Biochemist: The nanobody covers a largely helical surface of large ribosomal subunit protein uL22, where nonpolar side chains lie among lysines and acidic residues. Numbering runs sequentially along each chain, without an antibody scheme.

The target is: METKAKLKYARISPRKVRRVTDVIKGKKAGDAMINLEFLPHRGSKIVAKILKSAMANAEQKKVADPESMKVSGVFVDQGPTMKRMKPRAMGRADTIRKRSSHITVILEE

The starting binder is: QVQLVETGGGLVQPGGSLRLSCTASGFISRYDLMTWYRQAPGKQRELVAVITSSGSSTNYTDSVRGRFTISRDNTKNMVYLQMNSLKPEDTAVYYCNVEFSESWGQGTQVTVSS

Folding the sequences together gives this model.
Amino acid sequence: METKAKLKYARISPRKVRRVTDVIKGKKAGDAMINLEFLPHRGSKIVAKILKSAMANAEQKKVADPESMKVSGVFVDQGPTMKRMKPRAMGRADTIRKRSSHITVILEE
Amino acid sequence: QVQLVETGGGLVQPGGSLRLSCTASGFISRYDLMTWYRQAPGKQRELVAVITSSGSSTNYTDSVRGRFTISRDNTKNMVYLQMNSLKPEDTAVYYCNVEFSESWGQGTQVTVSS
């Protein structure tokens, strides 16, 4: 049995999300949640929400113990990059890039 | 919308034990983690222990590992923290919480001194 959850347009760069993906791939979903709580990265909260959604999807497919499922895949794809212009002194403007991510978590029995 | 009530704090000598209790009411997602935090005067609140909703997995900050045990009773919506071999450094207000909640209870004071 395989279940997944995906979050599109997460307001975080793919690089920052990928910092947290290695600590959960291959672990039981419950243990992955624990690891994310102790991880000091910005993306931990985002990934934890997606992981909880994947477990809820597993429950709807009648998996008895979603927390014992293995995190078999974590995929991070680049989302749209938004450009913003920030006014600066002397008539100059800086370009600010707001990167986003599409994040998929896959659970497997 | 989660309400949290901590009890069981008190004054204890070094080496002593206390058992903290947390009653959680309101909506809690089945997969939310339950946590204990503590805050000593003048310091930031720090994570102490965490448990999954099922109770199957736990973890602890290094300074309490082997001395503290987090547990839960799902039938009573209770979370516990058994604290053994207490040290003066464990003196703090202890709070329980639910992952992602920004609502905090009043906490319970634990004081470890001779």

Structural biologist: All the structures and binding outcomes here are computed predictions, not measurements.

Biochemist: The binder's Thr52, in CDR2, rests on target Gly30 and Ile34. Its Glu99, in CDR3, forms a salt bridge with target Lys52 but lies near the like-charged Glu37. What affinity change is expected for T52Y/E99R?

Structural biologist: A decrease, so the starting design remains the template, the best so far and the basis for further substitutions. Tyr52 adds target Met33, Met55 and Glu67 to its contacts, and Arg99 pairs with target Glu37. These favorable-looking contacts don't explain the loss, and neither substitution can be blamed alone.

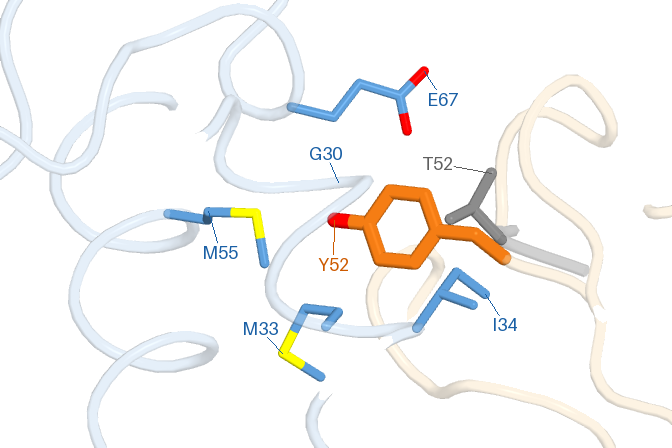
T52Y is shown with target Gly30, Met33, Ile34, Met55 and Glu67, with the old side chain gray, the new one orange and target residues blue. Only one of the repeated predictions is pictured each time, with dashes for its possible hydrogen bonds; a bond that most other predictions lack is treated as absent in the text.

Biochemist: Binder Leu33, in CDR1, lies against target Met33, Ile34 and Glu37. Is L33P an upgrade?

Structural biologist: No, it's predicted to be a sideways move, and the template stands. Proline touches only target Met33, so leucine's wider reach may be dispensable.

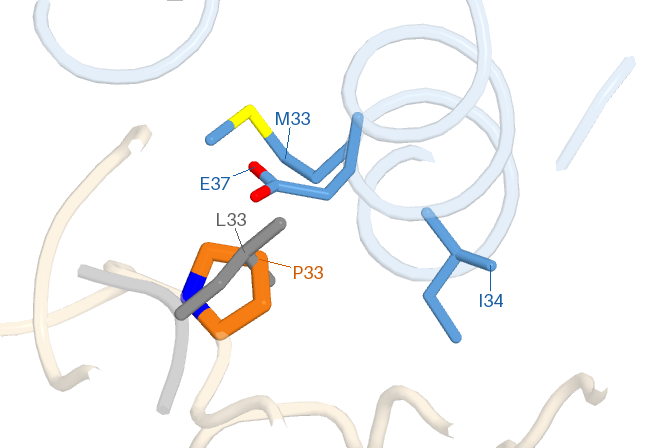
L33P is shown with target Met33, Ile34 and Glu37.

Biochemist: Binder Tyr31, also in CDR1, contacts target Lys52, Met55, Ala56, Pro66 and Glu67 and hydrogen-bonds to Glu59. Would Y31H be a step backward?

Structural biologist: No, the prediction is more like standing still, so tyrosine stays. Histidine keeps that bond and the packing on target Lys52, Met55 and Pro66. Binder Thr52 gains a hydrogen bond to target Glu67, perhaps offsetting the smaller ring's reduced coverage.

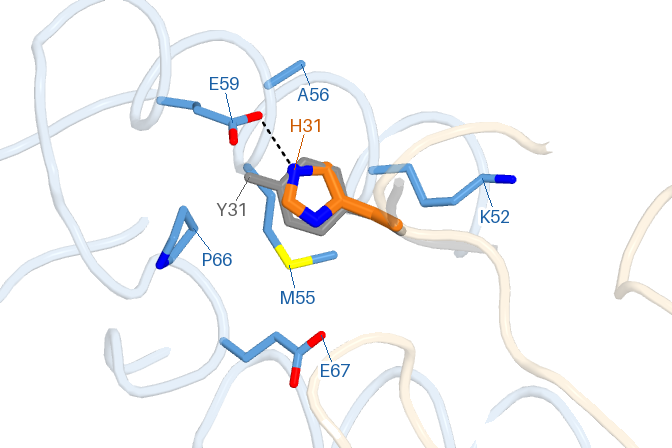
Y31H is shown with target Lys52, Met55, Ala56, Glu59, Pro66 and Glu67.

Biochemist: Binder Glu99 still sits between target Lys52 and Glu37. What is the expected affinity change for E99Q?

Structural biologist: An increase, and this design becomes the template. Glutamine gives up the salt bridge but hydrogen-bonds to target Glu37. Target Lys52 loses contact with binder Tyr31 and bonds to binder Ser29. A neutral amide of similar size probably helps by replacing repulsion with a hydrogen bond.

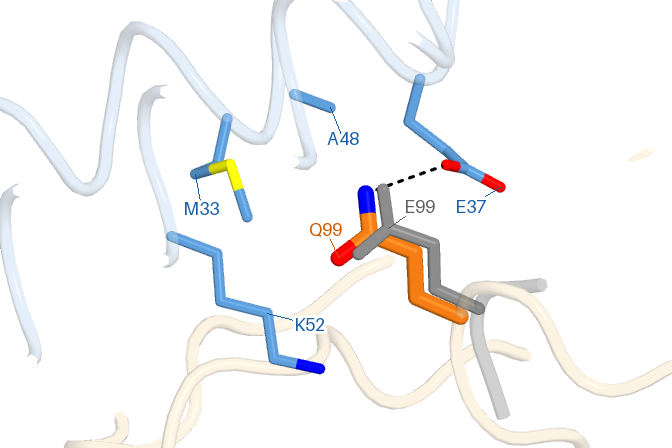
E99Q is shown with target Met33, Glu37, Ala48 and Lys52.

Biochemist: Is T52P, replacing the binder threonine over target Gly30 and Ile34, an upgrade on that template?

Structural biologist: No, it's a predicted downgrade. Proline retains only the Ile34 contact. Binder Phe100 reaches target Lys52, but the Ser29 bond goes, as does one from binder Ser53's backbone to target Glu67. Proline's constrained backbone may distort this part of CDR2.

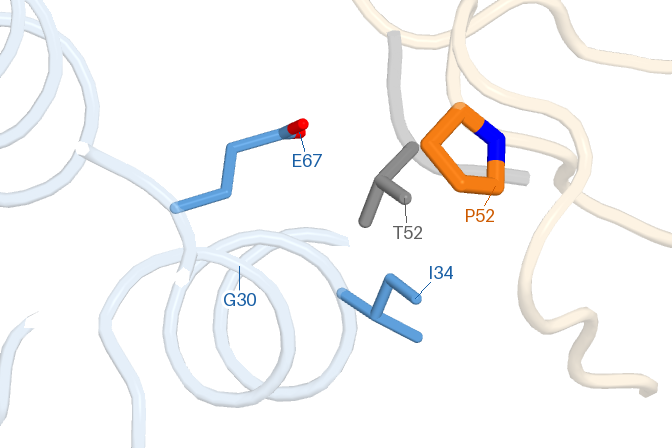
T52P is shown with target Gly30, Ile34 and Glu67.

Biochemist: Binder Ser53, in CDR2, hydrogen-bonds to target Glu67 through both backbone and side chain. Would S53I be a step backward?

Structural biologist: Yes, modelled binding worsens. Isoleucine only grazes Glu67, and binder Ser29 loses its bond. Binder Ser56 now bonds to that glutamate and Ser57 meets target Ile34, but these apparently cannot replace a small polar residue well placed beside a carboxylate.

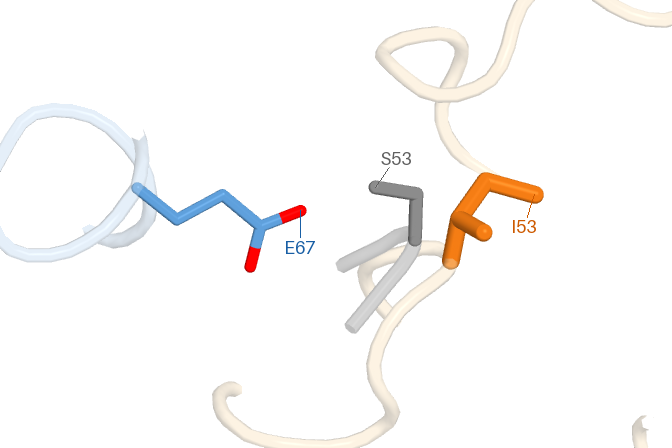
S53I is shown with target Glu67.

Biochemist: Binder Gln99 hydrogen-bonds to target Glu37. How is affinity expected to change with Q99H?

Structural biologist: It's expected to fall. Histidine settles against target Met33 without bonding to Glu37, and binder Ser29 releases target Lys52. The rigid ring probably cannot place a hydrogen-bond donor where flexible glutamine does.

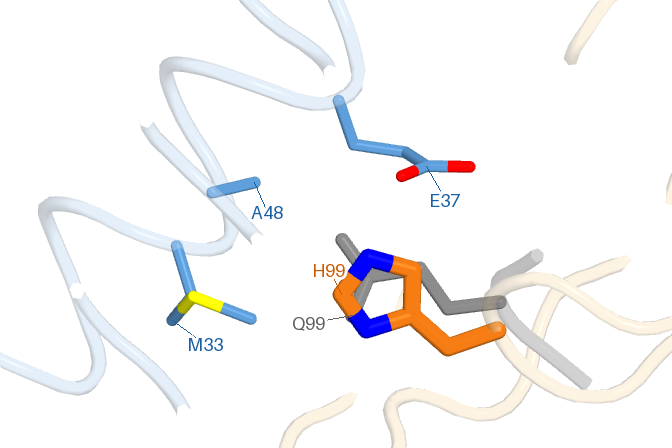
Q99H is shown with target Met33, Glu37 and Ala48.

Biochemist: In the template, binder Phe100 of CDR3 lies across target Lys45, Ala48 and Lys49. Is F100P an upgrade?

Structural biologist: No, it's a large predicted downgrade. Proline merely brushes target Lys52. Binder Gln99 gains packing against target Glu37, but the binder's Ser29 and Ser53 backbone lose their hydrogen bonds. The ring likely matters because it covers alanine and the nonpolar stems of the lysines, though proline may also bend the loop.

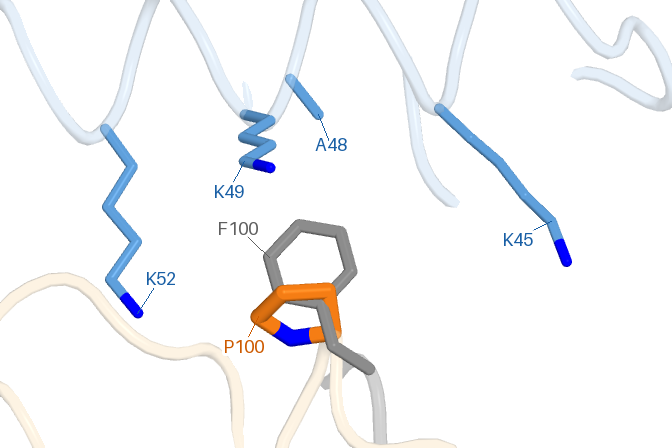
F100P is shown with target Lys45, Ala48, Lys49 and Lys52.

Biochemist: Would L33I, swapping the binder leucine on target Met33, Ile34 and Glu37 for its isomer, be a step backward?

Structural biologist: Yes, predicted binding weakens. Isoleucine holds only target Met33. Binder Thr35 and Val50 meet target Glu37, and binder Gln99 bonds to target Met33's backbone, while the Ser29 bond and Phe100's contact with target Lys49 disappear. Proline lost the same direct contacts without penalty, so the cause may be isoleucine's branching near the backbone, which could shift its neighbors.

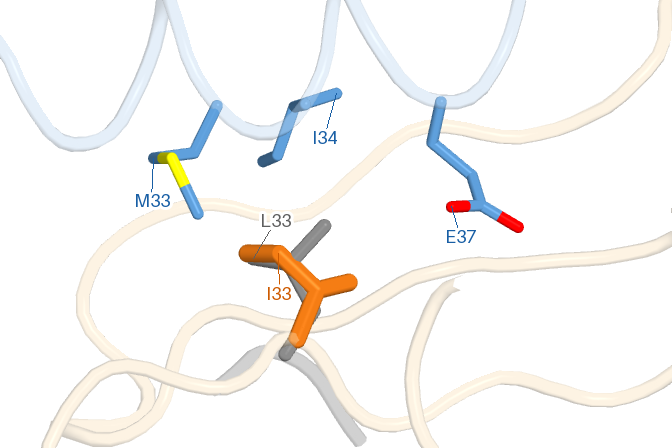
L33I is shown with target Met33, Ile34 and Glu37.

Biochemist: In CDR2, binder Thr52 touches target Gly30 and Ile34, and binder Ser57 hydrogen-bonds to target Asp31. What affinity change is expected for T52F/S57D?

Structural biologist: A decrease. Phe52 spreads over target Gly30, Met33, Met55 and Glu67, while Asp57 puts a negative charge beside target Asp31. Binder Arg30 gains a salt bridge to target Glu67, but binder Leu33 leaves target Met33, and the Ser29 bond and Ser53 backbone bond break. Repulsion, bulk or both could be responsible.

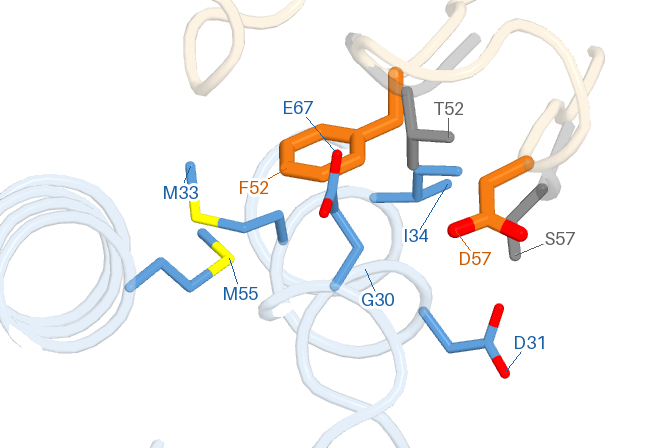
T52F/S57D is shown with target Gly30, Asp31, Met33, Ile34, Met55 and Glu67.

Biochemist: Binder Thr58, in CDR2, skims target Ile34, while binder Leu33 covers target Met33, Ile34 and Glu37. Is L33I/T58I an upgrade?

Structural biologist: No, the prediction is a downgrade. Ile33 keeps only target Glu37, and Ile58 has no consistent partner. Binder Thr35, Ser56 and Ser57 gain contacts with target Glu37, Glu67 and Asp31 respectively, while Ser29 loses its bond. L33I fares worse alone, so it may account for the loss here too.

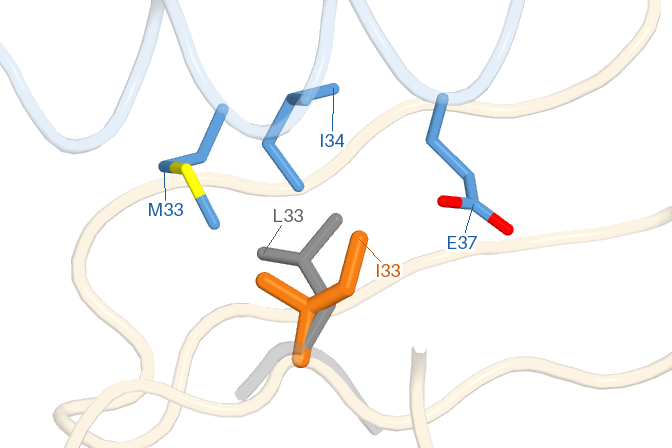
L33I is shown with target Met33, Ile34 and Glu37.

Biochemist: Would Q99Y, replacing the binder amide bonded to target Glu37, be a step backward?

Structural biologist: Yes, predicted binding worsens sharply. Tyrosine presses against target Met33, Glu37 and Ala48, but the Glu37 hydrogen bond goes, along with binder Ser29's. As with histidine, ring packing seems a poor exchange for that polar interaction, and the larger ring may crowd the site.

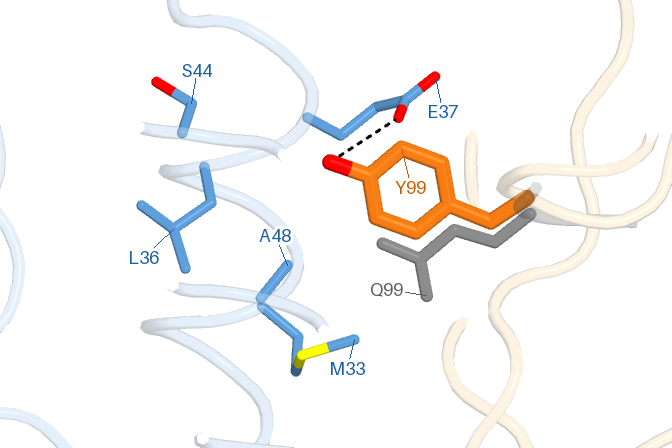
Q99Y is shown with target Met33, Leu36, Glu37, Ser44 and Ala48.

Biochemist: Binder Arg30, in CDR1, forms a salt bridge with target Glu59, and binder Asn59, in CDR2, rests on target Ile34 and Phe38. What is the expected affinity change for R30D/N59D?

Structural biologist: None to speak of, so the template is unchanged. Asp59 keeps asparagine's packing, Asp30 faces a like charge in target Glu59, and binder Ser53's side chain releases target Glu67. The contacts don't explain why this is tolerated.

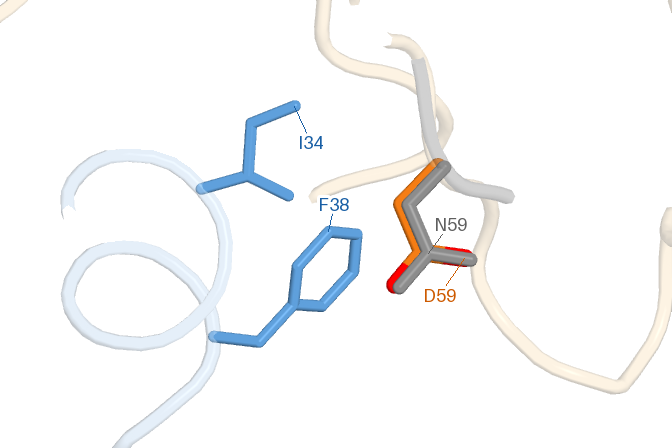
N59D is shown with target Ile34 and Phe38.

Biochemist: The template's Tyr31 contacts target Met55, Glu59, Pro66 and Glu67, with a hydrogen bond to Glu59. Is Y31F an upgrade?

Structural biologist: Yes, it's a predicted upgrade, and it joins E99Q in the template. Phenylalanine loses the hydrogen bond, keeps the packing and adds target Ala56. Without the hydroxyl, the ring probably suits this patch of methionine, alanine and proline better than the more polar tyrosine or histidine.

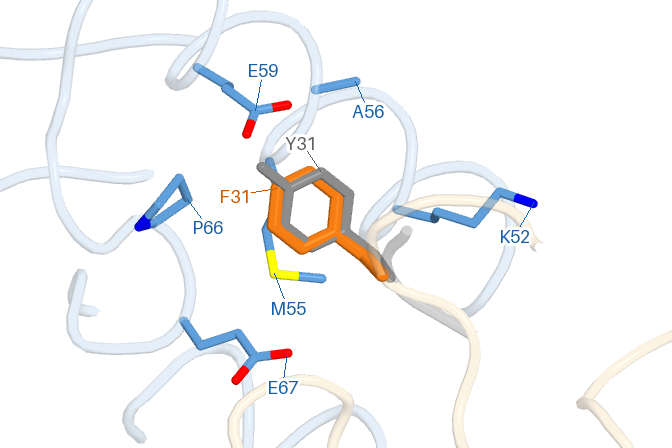
Y31F is shown with target Lys52, Met55, Ala56, Glu59, Pro66 and Glu67.

Biochemist: Binder Leu33 still touches target Met33, Ile34 and Glu37, and binder Gln99 bonds to that glutamate. Would L33V/Q99Y be a step backward?

Structural biologist: Yes, a long one in predicted binding. Valine reaches only target Met33, and tyrosine lies on target Met33 and Ala48 without the Glu37 bond. Binder Thr35 meets that glutamate, and Ser29's bond is lost. Q99Y alone is very damaging in the earlier template, so valine's share is unclear.

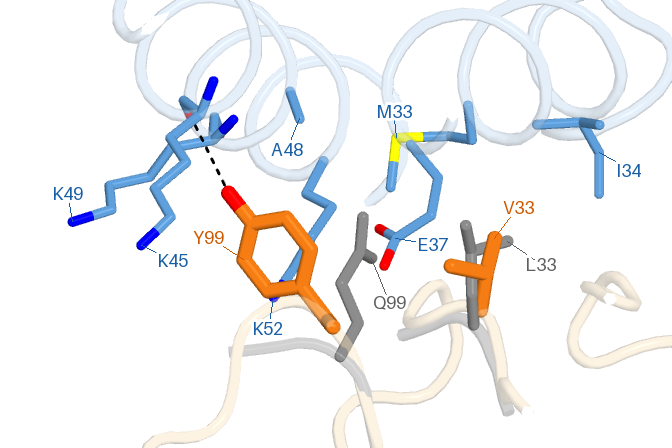
L33V/Q99Y is shown with target Met33, Ile34, Glu37, Lys45, Ala48, Lys49 and Lys52.

Biochemist: Binder Ser101, in CDR3, makes no lasting contact with the target. What affinity change is expected for S101G?

Structural biologist: Essentially none, and serine stays. Glycine doesn't engage the target either. Binder Ser29's bond to target Lys52 vanishes here too, suggesting that its loss alone explains little in the other designs.

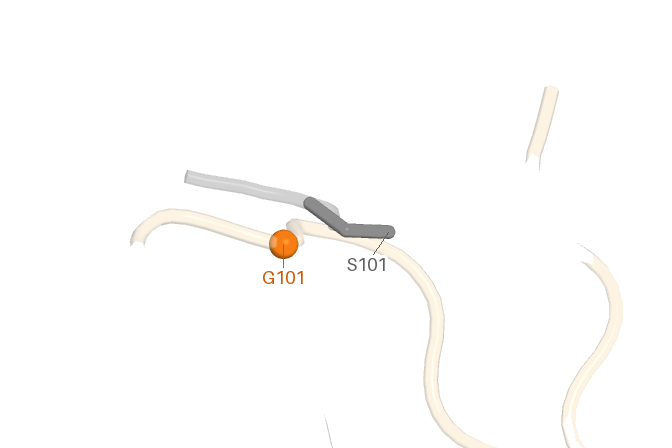
S101G is shown with no target residue near enough to draw.

Biochemist: Binder Thr58 has just a glancing contact with target Ile34. Is T58Y an upgrade?

Structural biologist: No, it's modelled as a sideways move and isn't kept. Even tyrosine hardly reaches Ile34, so this position probably lies at the interface's edge. Binder Arg30 gains packing against target Glu59, while binder Ser53 loses its backbone bond.

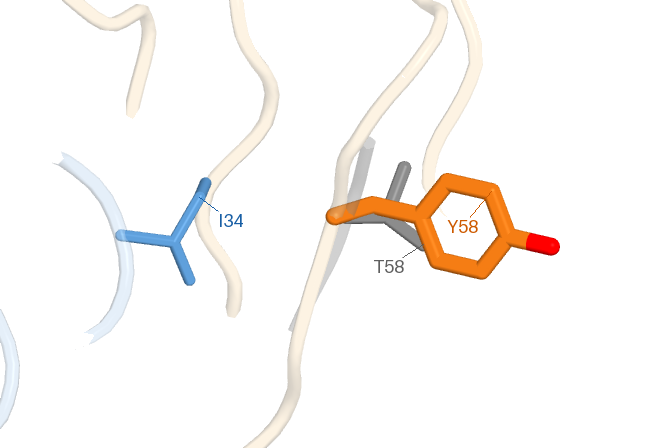
T58Y is shown with target Ile34.

Biochemist: Binder Thr52 sits on target Gly30 and Ile34, and binder Phe100 on target Lys45, Ala48 and Lys49. Would T52N/F100W be a step backward?

Structural biologist: No, it's a predicted step forward, and both substitutions are kept. Asn52 trades threonine's contacts for packing and a hydrogen bond with target Glu67. Trp100 keeps phenylalanine's partners and extends to target Lys52, and binder Ser57 settles against target Asp31. The amide's bond and the broader ring could each help, but neither is seen alone.

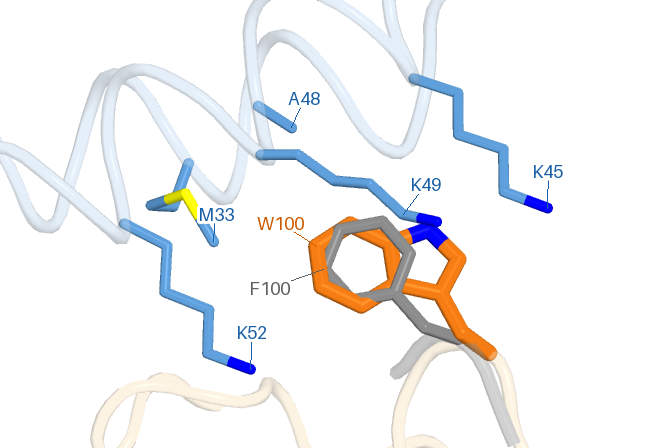
F100W is shown with target Met33, Lys45, Ala48, Lys49 and Lys52.

Biochemist: Which design is best overall?

Structural biologist: Y31F/T52N/E99Q/F100W, which is predicted to bind far better than the start and has a confidently modelled interface.

Its sequence is: QVQLVETGGGLVQPGGSLRLSCTASGFISRFDLMTWYRQAPGKQRELVAVINSSGSSTNYTDSVRGRFTISRDNTKNMVYLQMNSLKPEDTAVYYCNVQWSESWGQGTQVTVSS

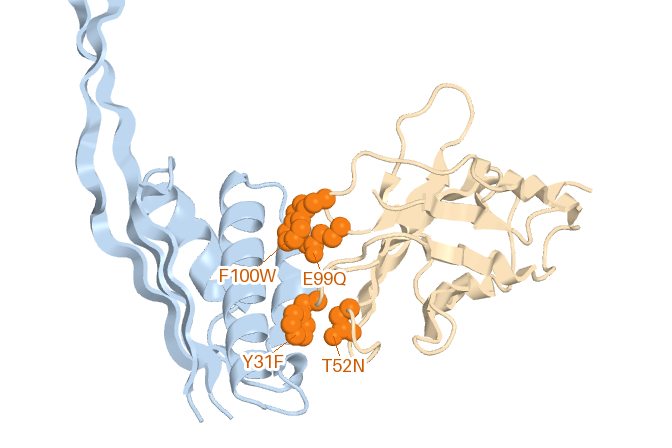
The whole final complex is shown with the target pale blue, the binder pale orange and the side chains that differ from the start as orange spheres.

Biochemist: What does this target want from a binder?

Structural biologist: The predictions favor a nonpolar ring at binder position 31, against target Met55, Ala56 and Pro66, and a broad aromatic at 100, across target Ala48 and the surrounding lysines. Binder Leu33, Val50, Asn59 and framework Leu47 cover the target's patch of Met33, Ile34 and Phe38.

Beside the target's acidic residues, they mostly favor neutral hydrogen-bond donors: binder Gln99 for Glu37, Ser57 for Asp31, and Asn52, Ser53 and Ser54 for Glu67. Asn52 and Trp100 are supported only as a pair. Binder Arg30 and Asp32 add salt bridges to target Glu59 and Lys52, though the first appears dispensable, and T58Y and S101G make little difference.

The predictions argue against an acid or a ring at binder position 99, proline at 52 or 100, and isoleucine at 33 or 53. Large rings at 52 and an acid at 57 are also suspect, though they appear only in combined substitutions.